Biochemist: The target is the NIF system FeS cluster assembly NifU N-terminal domain-containing protein from Mesomycoplasma conjunctivae.

Target sequence: MQSANNLVNDETVCKTGQFYYNNYCDDAIALEIEIKNGKIVQVKTCAHGCTILKSAANLIANQILDKNLQDVKKLLSDYQKMLENQEINLDLQDLNALVNTKNHKNRLVCATLFSVAIREKIKEFEDG

Starting minibinder: SNMKDSKLAQIFKMGDYILLLSILEEAEKNGESSLEPGYTVSDAIQAVENVLEQFPDDKDLQELLKELEEAKN

A model of the two together, with the target as the first chain:
């Protein structure tokens, strides 16, 4: 699987970002998004934790870039359904790599943490 | 079709590597050494190498690869 943009931790986000945690493991992720004209134009992240978290963050960040917020919300909803149902959705492209995460105890939480963080950042933008 | 089937197969293979690596990370954290049935040290090395293509600067994966390479003997 090849991502056109390998996500690396952003030093500023790591130092000053608002971190999201899960209740099961040591996963932590922070992000900053830039929205212009209703589209995500930049995503910066800082991820600490397991490979599933890092992979989900990389794949989601690459797929939401240049999308309007409604399409991002639909993508995140479809992603959640794919994980819960273990059913491939071809529109999710490389994210389908994570389809079997549910087979491993508590790994679903790792796969969804970044999407929770994105939803919160979008809500903050829309409420502000 | 044919392009979608080949790309989908690559996606599932990477998914298997990511999940195996997550299992190895949890086992190492808990002080366990068990692998899923049917996987060898060479399979684990291949999984780490493939994920490292996505995250080449990941220090934890680099260290795990070194440990697996040493255990292969």
């Amino acid at each position: 699987m090849q991502s056109a943009n390998n996500l690396v931790n952003d030093e500023t986000v790591c130092k000053t970002g608002q971190f999201y945690y899960n209740n099961y493991c040591d996963d932590a992720i922070a992000l900053e998004i830039e929205i212009k004209n209703g589209k995500i134009v930049q995503v910066k992240t800082c991820a600490h934790g397991c490979t599933i978290l890092k992979s989900a963050a990389n794949l989601i960040a690459n797929q939401i870039l240049d999308k309007n917020l409604q399409d991002v919300k639909k993508l995140l909803s479809d992603y959640q359904k794919m994980l819960e149902n273990q059913e491939i959705n071809l529109d999710l492209q490389d994210l389908n790599a994570l389809v079997n995460t549910k087979n491993h105890k508590n790994r679903l939480v790792c796969a969804t943490l970044f999407s929770v963080a994105i939803r919160e950042k979008i809500k903050e933008f829309e409420d502000g | 079709s044919n392009m979608k089937d080949s790309k989908l197969a690559q996606i599932f293979k990477m998914g298997d590597y990511i999940l195996l690596l997550s299992i190895l990370e949890e086992a190492e954290k808990n002080g366990e050494s068990s692998l899923e049935p049917g996987y060898t040290v060479s399979d684990a090395i291949q999984a780490v190498e493939n994920v490292l293509e996505q995250f080449p600067d990941d220090k934890d994966l680099q260290e795990l690869l070194k440990e697996l390479e040493e255990a292969k003997n």

Structural biologist: All structures and binding effects here are computed predictions, not experimental measurements.

Biochemist: How does Phe12Leu alter the way the binder recognises the target?

Structural biologist: Predicted recognition improves, and this variant becomes the reference, the design to beat. The starting binder has no reliable placement on the target, whereas this one docks through its first helix. There Leu12 only grazes target Ile88, Asn96 and Val99, so the gain may come from removing an awkwardly bulky ring.

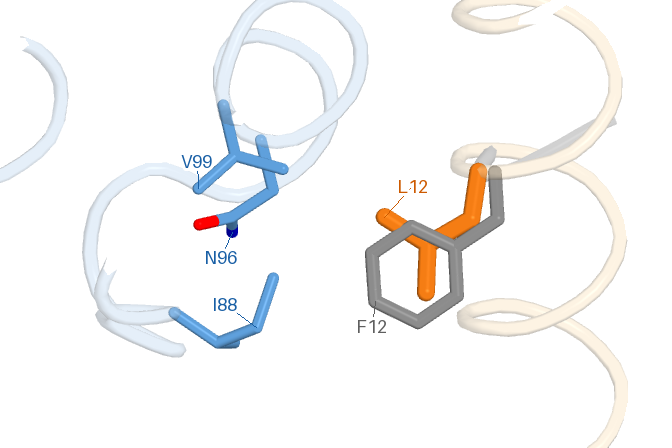
Phe12Leu, with the old side chain in gray, the new one in orange, and target Ile88, Asn96 and Val99 in blue. Only one of the repeated predictions is pictured each time, with dashes for its possible hydrogen bonds; some don't hold up in repeat predictions, and the text doesn't count them.

Biochemist: With Met3Ile and Ile23Thr, would the binder hold on more firmly?

Structural biologist: No, less firmly, by prediction. In the first helix, Met3 rests against target Leu90 and Gln93, and Ile23 against target His104. With both replaced, the docking becomes uncertain. A branched residue at 3 or a smaller, polar one at 23 might pack less well, but their effects cannot be separated.

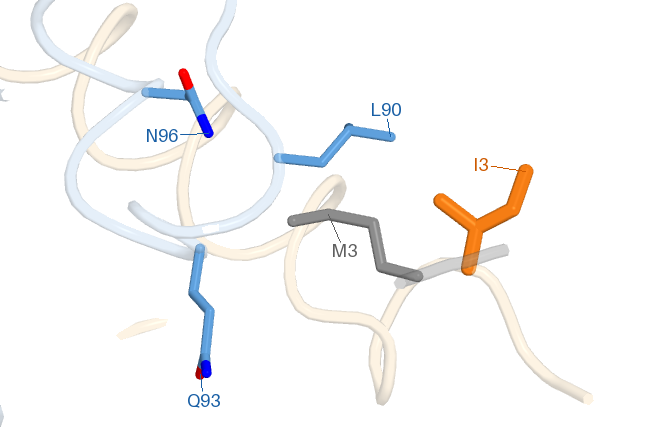
Met3Ile laid onto the reference pose, with target Leu90, Gln93 and Asn96.

Biochemist: Where does the Leu21Met variant stand relative to the reference?

Structural biologist: Behind it in predicted binding. Leu21, also in the first helix, lies against target Thr51, and the variant has no dependable pose. Both side chains are hydrophobic, and the contacts don't explain the setback.

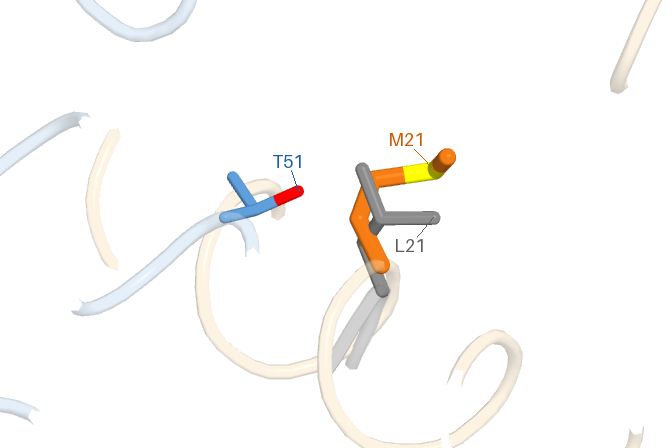
Leu21Met beside target Thr51.

Biochemist: Do Ser1Gly and Ile23Val together reduce binding?

Structural biologist: No, predicted binding holds, and the reference stays. Neither serine nor glycine at the binder's tip keeps a target contact. Val23 only brushes target His104 and Arg107, where isoleucine packs against His104, so close packing here seems dispensable.

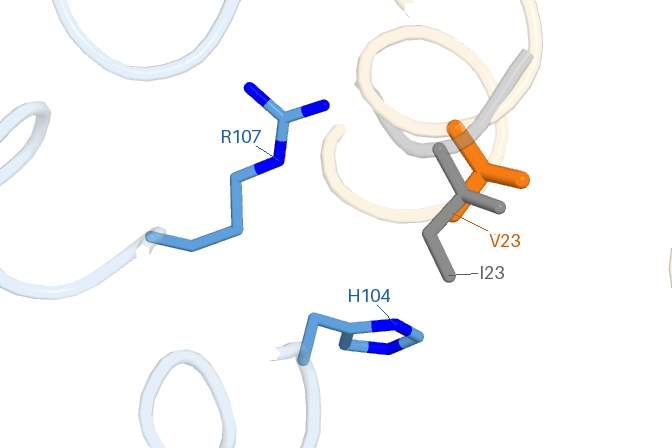
Ile23Val with target His104 and Arg107.

Biochemist: What does Leu12Arg do to recognition?

Structural biologist: It worsens in the model. Leucine's light touch on target Ile88, Asn96 and Val99 gives way to an uncertain placement. A long, charged side chain probably suits this partly hydrophobic patch poorly. Like phenylalanine, arginine may also be too large.

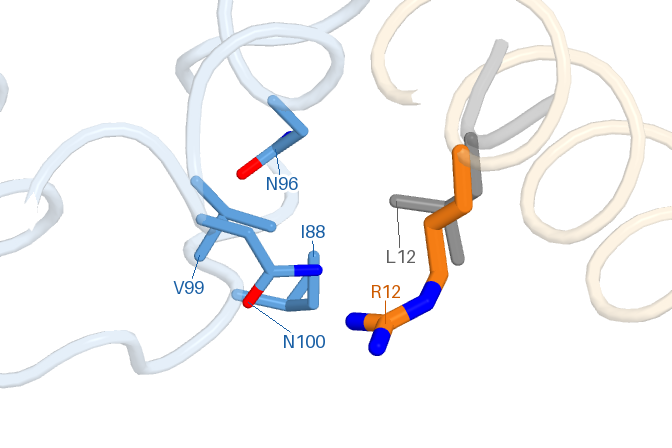
Leu12Arg with target Ile88, Asn96, Val99 and Asn100.

Biochemist: Would Leu8Glu give a firmer hold?

Structural biologist: No, the expected hold is weaker. Leu8, early in the first helix, leans on target Ile88, and with glutamate no clear pose emerges. A charge beside that hydrophobic side chain may be costly, since it would have to shed some of its water.

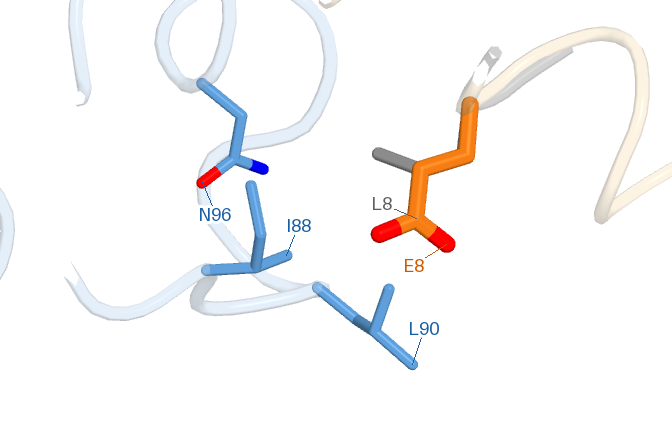
Leu8Glu with target Ile88, Leu90 and Asn96.

Biochemist: How does Ser22Lys compare with the reference?

Structural biologist: It falls far behind in predicted binding. The binder's small Ser22 sits against target Ile52, and the lysine variant cannot be placed with confidence. The likely reason is that the helix lies too close to the target here to admit a long side chain.

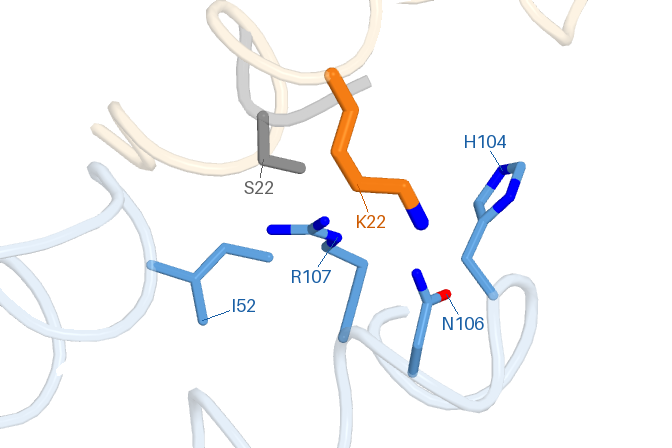
Ser22Lys laid onto the reference pose, with target Ile52, His104, Asn106 and Arg107.

Biochemist: Does Asn2Tyr with Glu26Lys reduce binding?

Structural biologist: Yes, predicted binding drops, and the pose becomes unreliable. Asn2, in the binder's opening loop, has no lasting target contact, but Glu26 in the first helix packs against target Arg107 and forms a salt bridge with it. Lysine would turn that attraction into repulsion, a plausible cause, though the tyrosine could contribute.

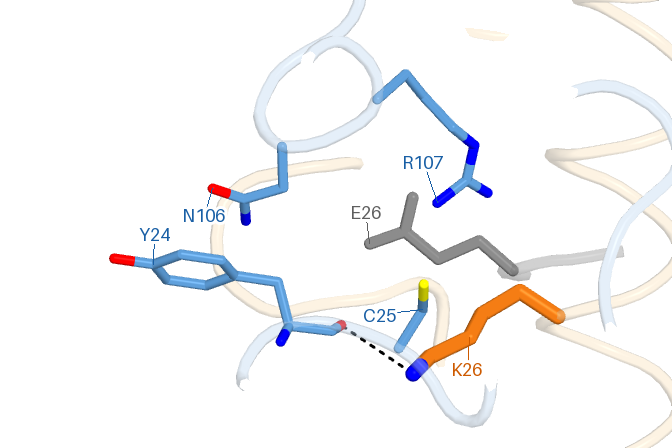
Glu26Lys with target Tyr24, Cys25, Asn106 and Arg107.

Biochemist: How does Lys29Asn affect recognition?

Structural biologist: Modelled recognition worsens. Lys29, late in the first helix, forms a salt bridge with target Asp26. Asparagine is shorter and neutral, so it cannot keep that pairing, which may be why the variant finds no settled position.

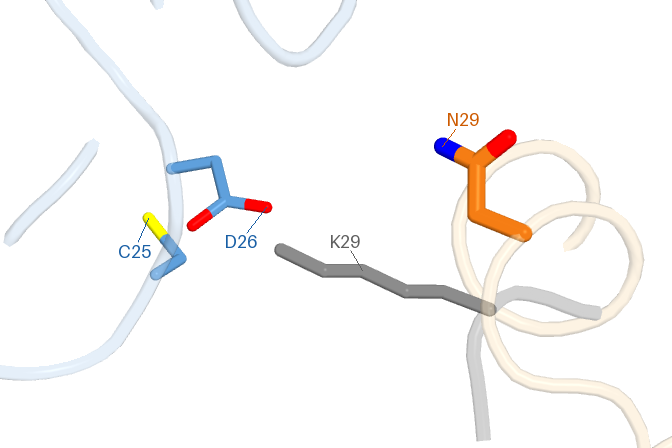
Lys29Asn with target Cys25 and Asp26.

Biochemist: Would the binder grip more firmly with Glu26Arg?

Structural biologist: No, less firmly in the prediction, with no convincing pose. This time the charge reversal opposite target Arg107 comes alone, which strengthens the inference that the binder needs the glutamate's salt bridge.

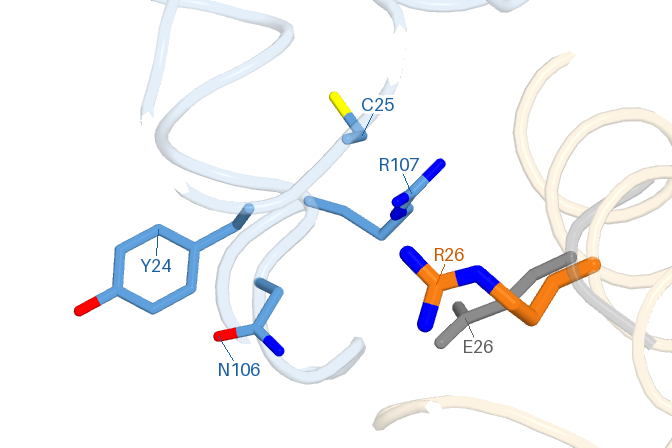
Glu26Arg with target Tyr24, Cys25, Asn106 and Arg107.

Biochemist: Where does Ala9Ser with Gln10Glu stand?

Structural biologist: Ahead in predicted binding, so both mutations join Leu12 in the reference. They add a hydroxyl and a negative charge to the first helix, but neither position has a steady target contact before or after. The contacts don't explain the gain or say which mutation matters.

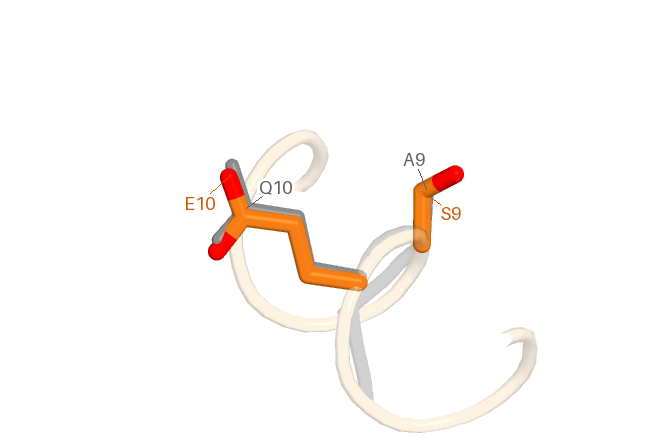
Ala9Ser and Gln10Glu, with no target residue near enough to draw.

Biochemist: Does combining Met3Trp with Lys29Asn reduce binding?

Structural biologist: Yes, predicted binding falls sharply, and the docking is uncertain. The bridge to target Asp26 is again removed, while a bulky ring replaces the flexible methionine against target Leu90 and Gln93. Tryptophan may add to the harm seen with Lys29Asn, but it isn't tested alone.

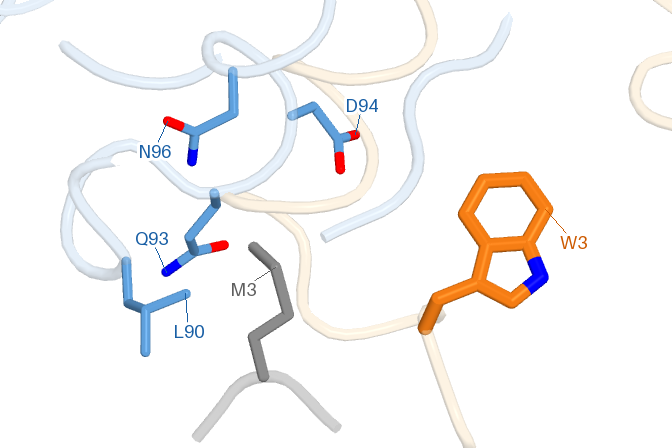
Met3Trp laid onto the reference pose, with target Leu90, Gln93, Asp94 and Asn96.

Biochemist: How do Leu8Arg and Ile18Met change recognition?

Structural biologist: It becomes much worse in the model, leaving no trustworthy pose. Arginine brings a charge beside target Ile88. Ile18, midway along the first helix, nestles among target Thr51, Ile52, Ser55 and Leu98, where unbranched methionine may fit poorly. Either mutation, or both, could be responsible.

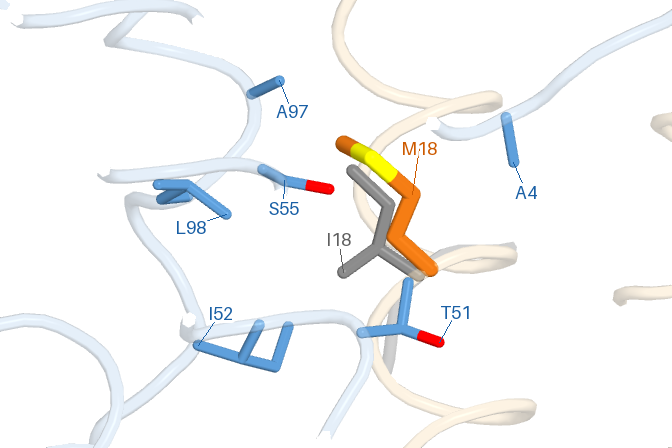
Ile18Met with target Ala4, Thr51, Ile52, Ser55, Ala97 and Leu98.

Biochemist: Would Leu19Ile make the hold firmer?

Structural biologist: No, the predicted hold is about the same, so the reference keeps leucine. Leu19, in the first helix, touches target Ile52, Asn100 and His104, and isoleucine trades Ile52 for Thr101. Elsewhere, binder Ile18 loses target Leu98, binder Phe55 loses target Lys54, and the backbone of binder Ser22 loses a hydrogen bond to target Arg107, all at no evident net cost.

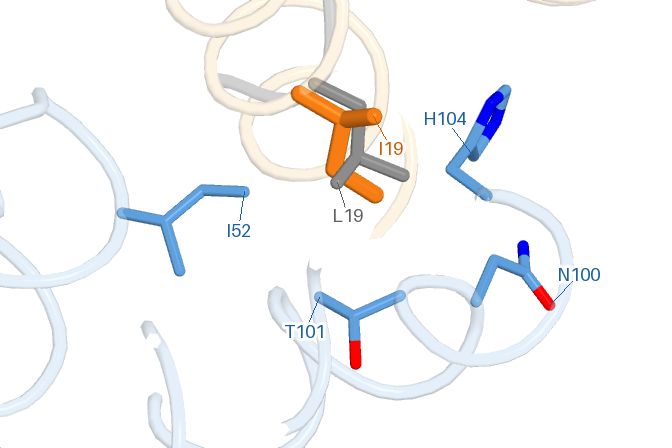
Leu19Ile with target Ile52, Asn100, Thr101 and His104.

Biochemist: Where do Ser22Phe and Glu25Pro leave the binder?

Structural biologist: Far behind the reference in computed binding, and without a clear placement. In the current reference, Ser22 meets target Ile52 and hydrogen-bonds to Arg107, while binder Glu25 bonds to the backbone and side chain of target Thr51. Phenylalanine probably crowds this spot, and proline both removes the carboxylate and tends to disrupt helices. Their shares of the loss are unknown.

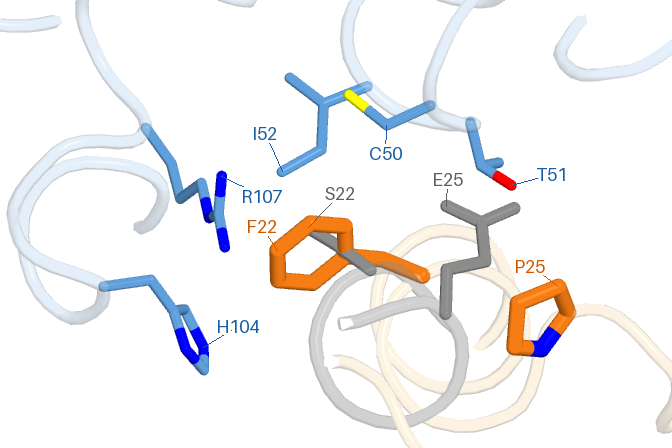
Ser22Phe and Glu25Pro with target Cys50, Thr51, Ile52, His104 and Arg107.

Biochemist: Does Leu8Gln reduce binding?

Structural biologist: No, it increases predicted binding and enters the reference. Where leucine packs against target Ile88, glutamine only skims Ile88, Leu90 and Asn96, and the pose shifts. Binder Glu26 gains a salt bridge to target Lys105, and Glu36, in a binder loop, meets Lys105 and bridges to Arg107. In exchange, binder Leu19 leaves target Ile52 and Asn100, and Ser22 loses its backbone bond to Arg107. A neutral polar residue may permit this shift without the apparent cost of a charge at position 8.

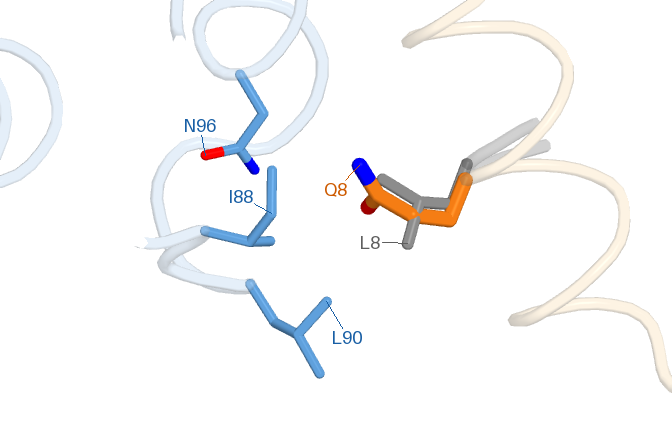
Leu8Gln with target Ile88, Leu90 and Asn96.

Biochemist: How does Met14Leu alter recognition?

Structural biologist: Predicted recognition worsens greatly. Met14, in the first helix, lies against the target's Met1, and with leucine the docking is unresolved. Methionine's reach and flexibility may matter, though one contact hardly explains so large a loss.

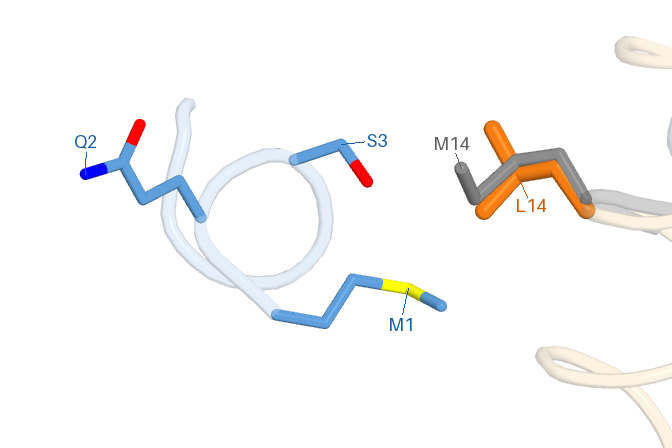
Met14Leu with target Met1, Gln2 and Ser3.

Biochemist: With Leu19Ile and Leu21Met together, would the binder hold on more firmly?

Structural biologist: Yes, more firmly by prediction, and both are kept. Ile19 reaches target Asn100 and Thr101 as well as leucine's partner His104, while Met21 preserves the contact with target Thr51. Binder Ser22 gives up a hydrogen bond to target Arg107 and gains bonds to the backbone of Thr51 and Ile52, and binder Tyr39 settles against His104. Separately, on earlier references, Leu19Ile is neutral and Leu21Met harmful, so the benefit may depend on their pairing or on the mutations adopted since.

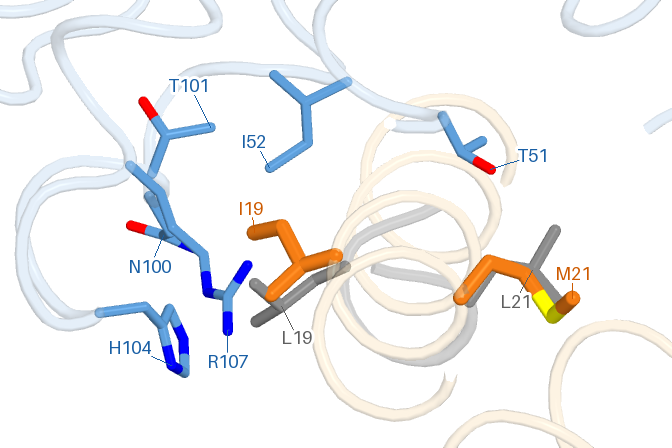
Leu19Ile and Leu21Met with target Thr51, Ile52, Asn100, Thr101, His104 and Arg107.

Biochemist: Which design is best overall?

Structural biologist: That variant, which is predicted to bind far better than the start and has a confidently modelled interface. It carries Leu8Gln, Ala9Ser, Gln10Glu, Phe12Leu, Leu19Ile and Leu21Met.

Final sequence: SNMKDSKQSEILKMGDYIILMSILEEAEKNGESSLEPGYTVSDAIQAVENVLEQFPDDKDLQELLKELEEAKN

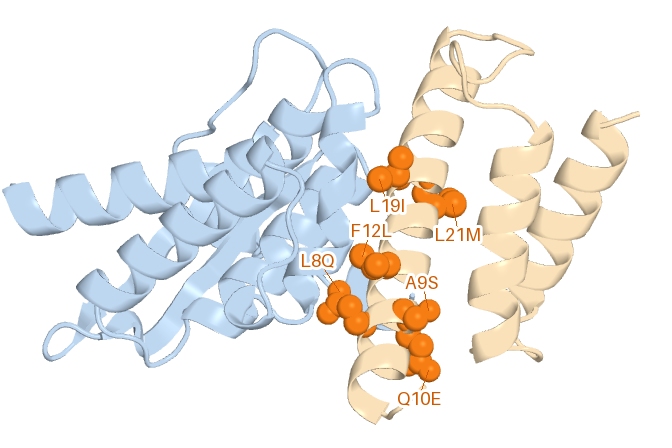
The final complex, with the target in pale blue, the binder in pale orange, and side chains that differ from the start as orange spheres.

Biochemist: So what does this target want from a binder?

Structural biologist: The predictions favor one main helix with a hydrophobic stretch followed by a polar one. Binder Ile18 sits among target Ala4, Thr51, Ile52, Ser55 and Leu98, flanked by binder Ile11, Ile19 and Met21. Binder Met14 and Tyr17 cover target Met1, helped by Val51 and Leu61 from the other helices.

Further along, they favor a small hydrogen-bonding serine at 22 and a glutamate at 25, both engaging target Thr51. Complementary charges follow, with binder Glu26 facing target Lys105 and Arg107, binder Glu36 facing Arg107, and binder Lys29 facing target Asp26. At the edge of the interface, neutral glutamine does best at 8 and leucine at 12.

The predictions argue against charge at 8, phenylalanine or arginine at 12, leucine at 14, bulk at 22, positive charge at 26 and losing the lysine at 29. Proline at 25 is suspect too, though it appears only alongside another mutation. Positions 19 and 21 are best judged together, since their preferred hydrophobic shapes seem to depend on the rest of the binder.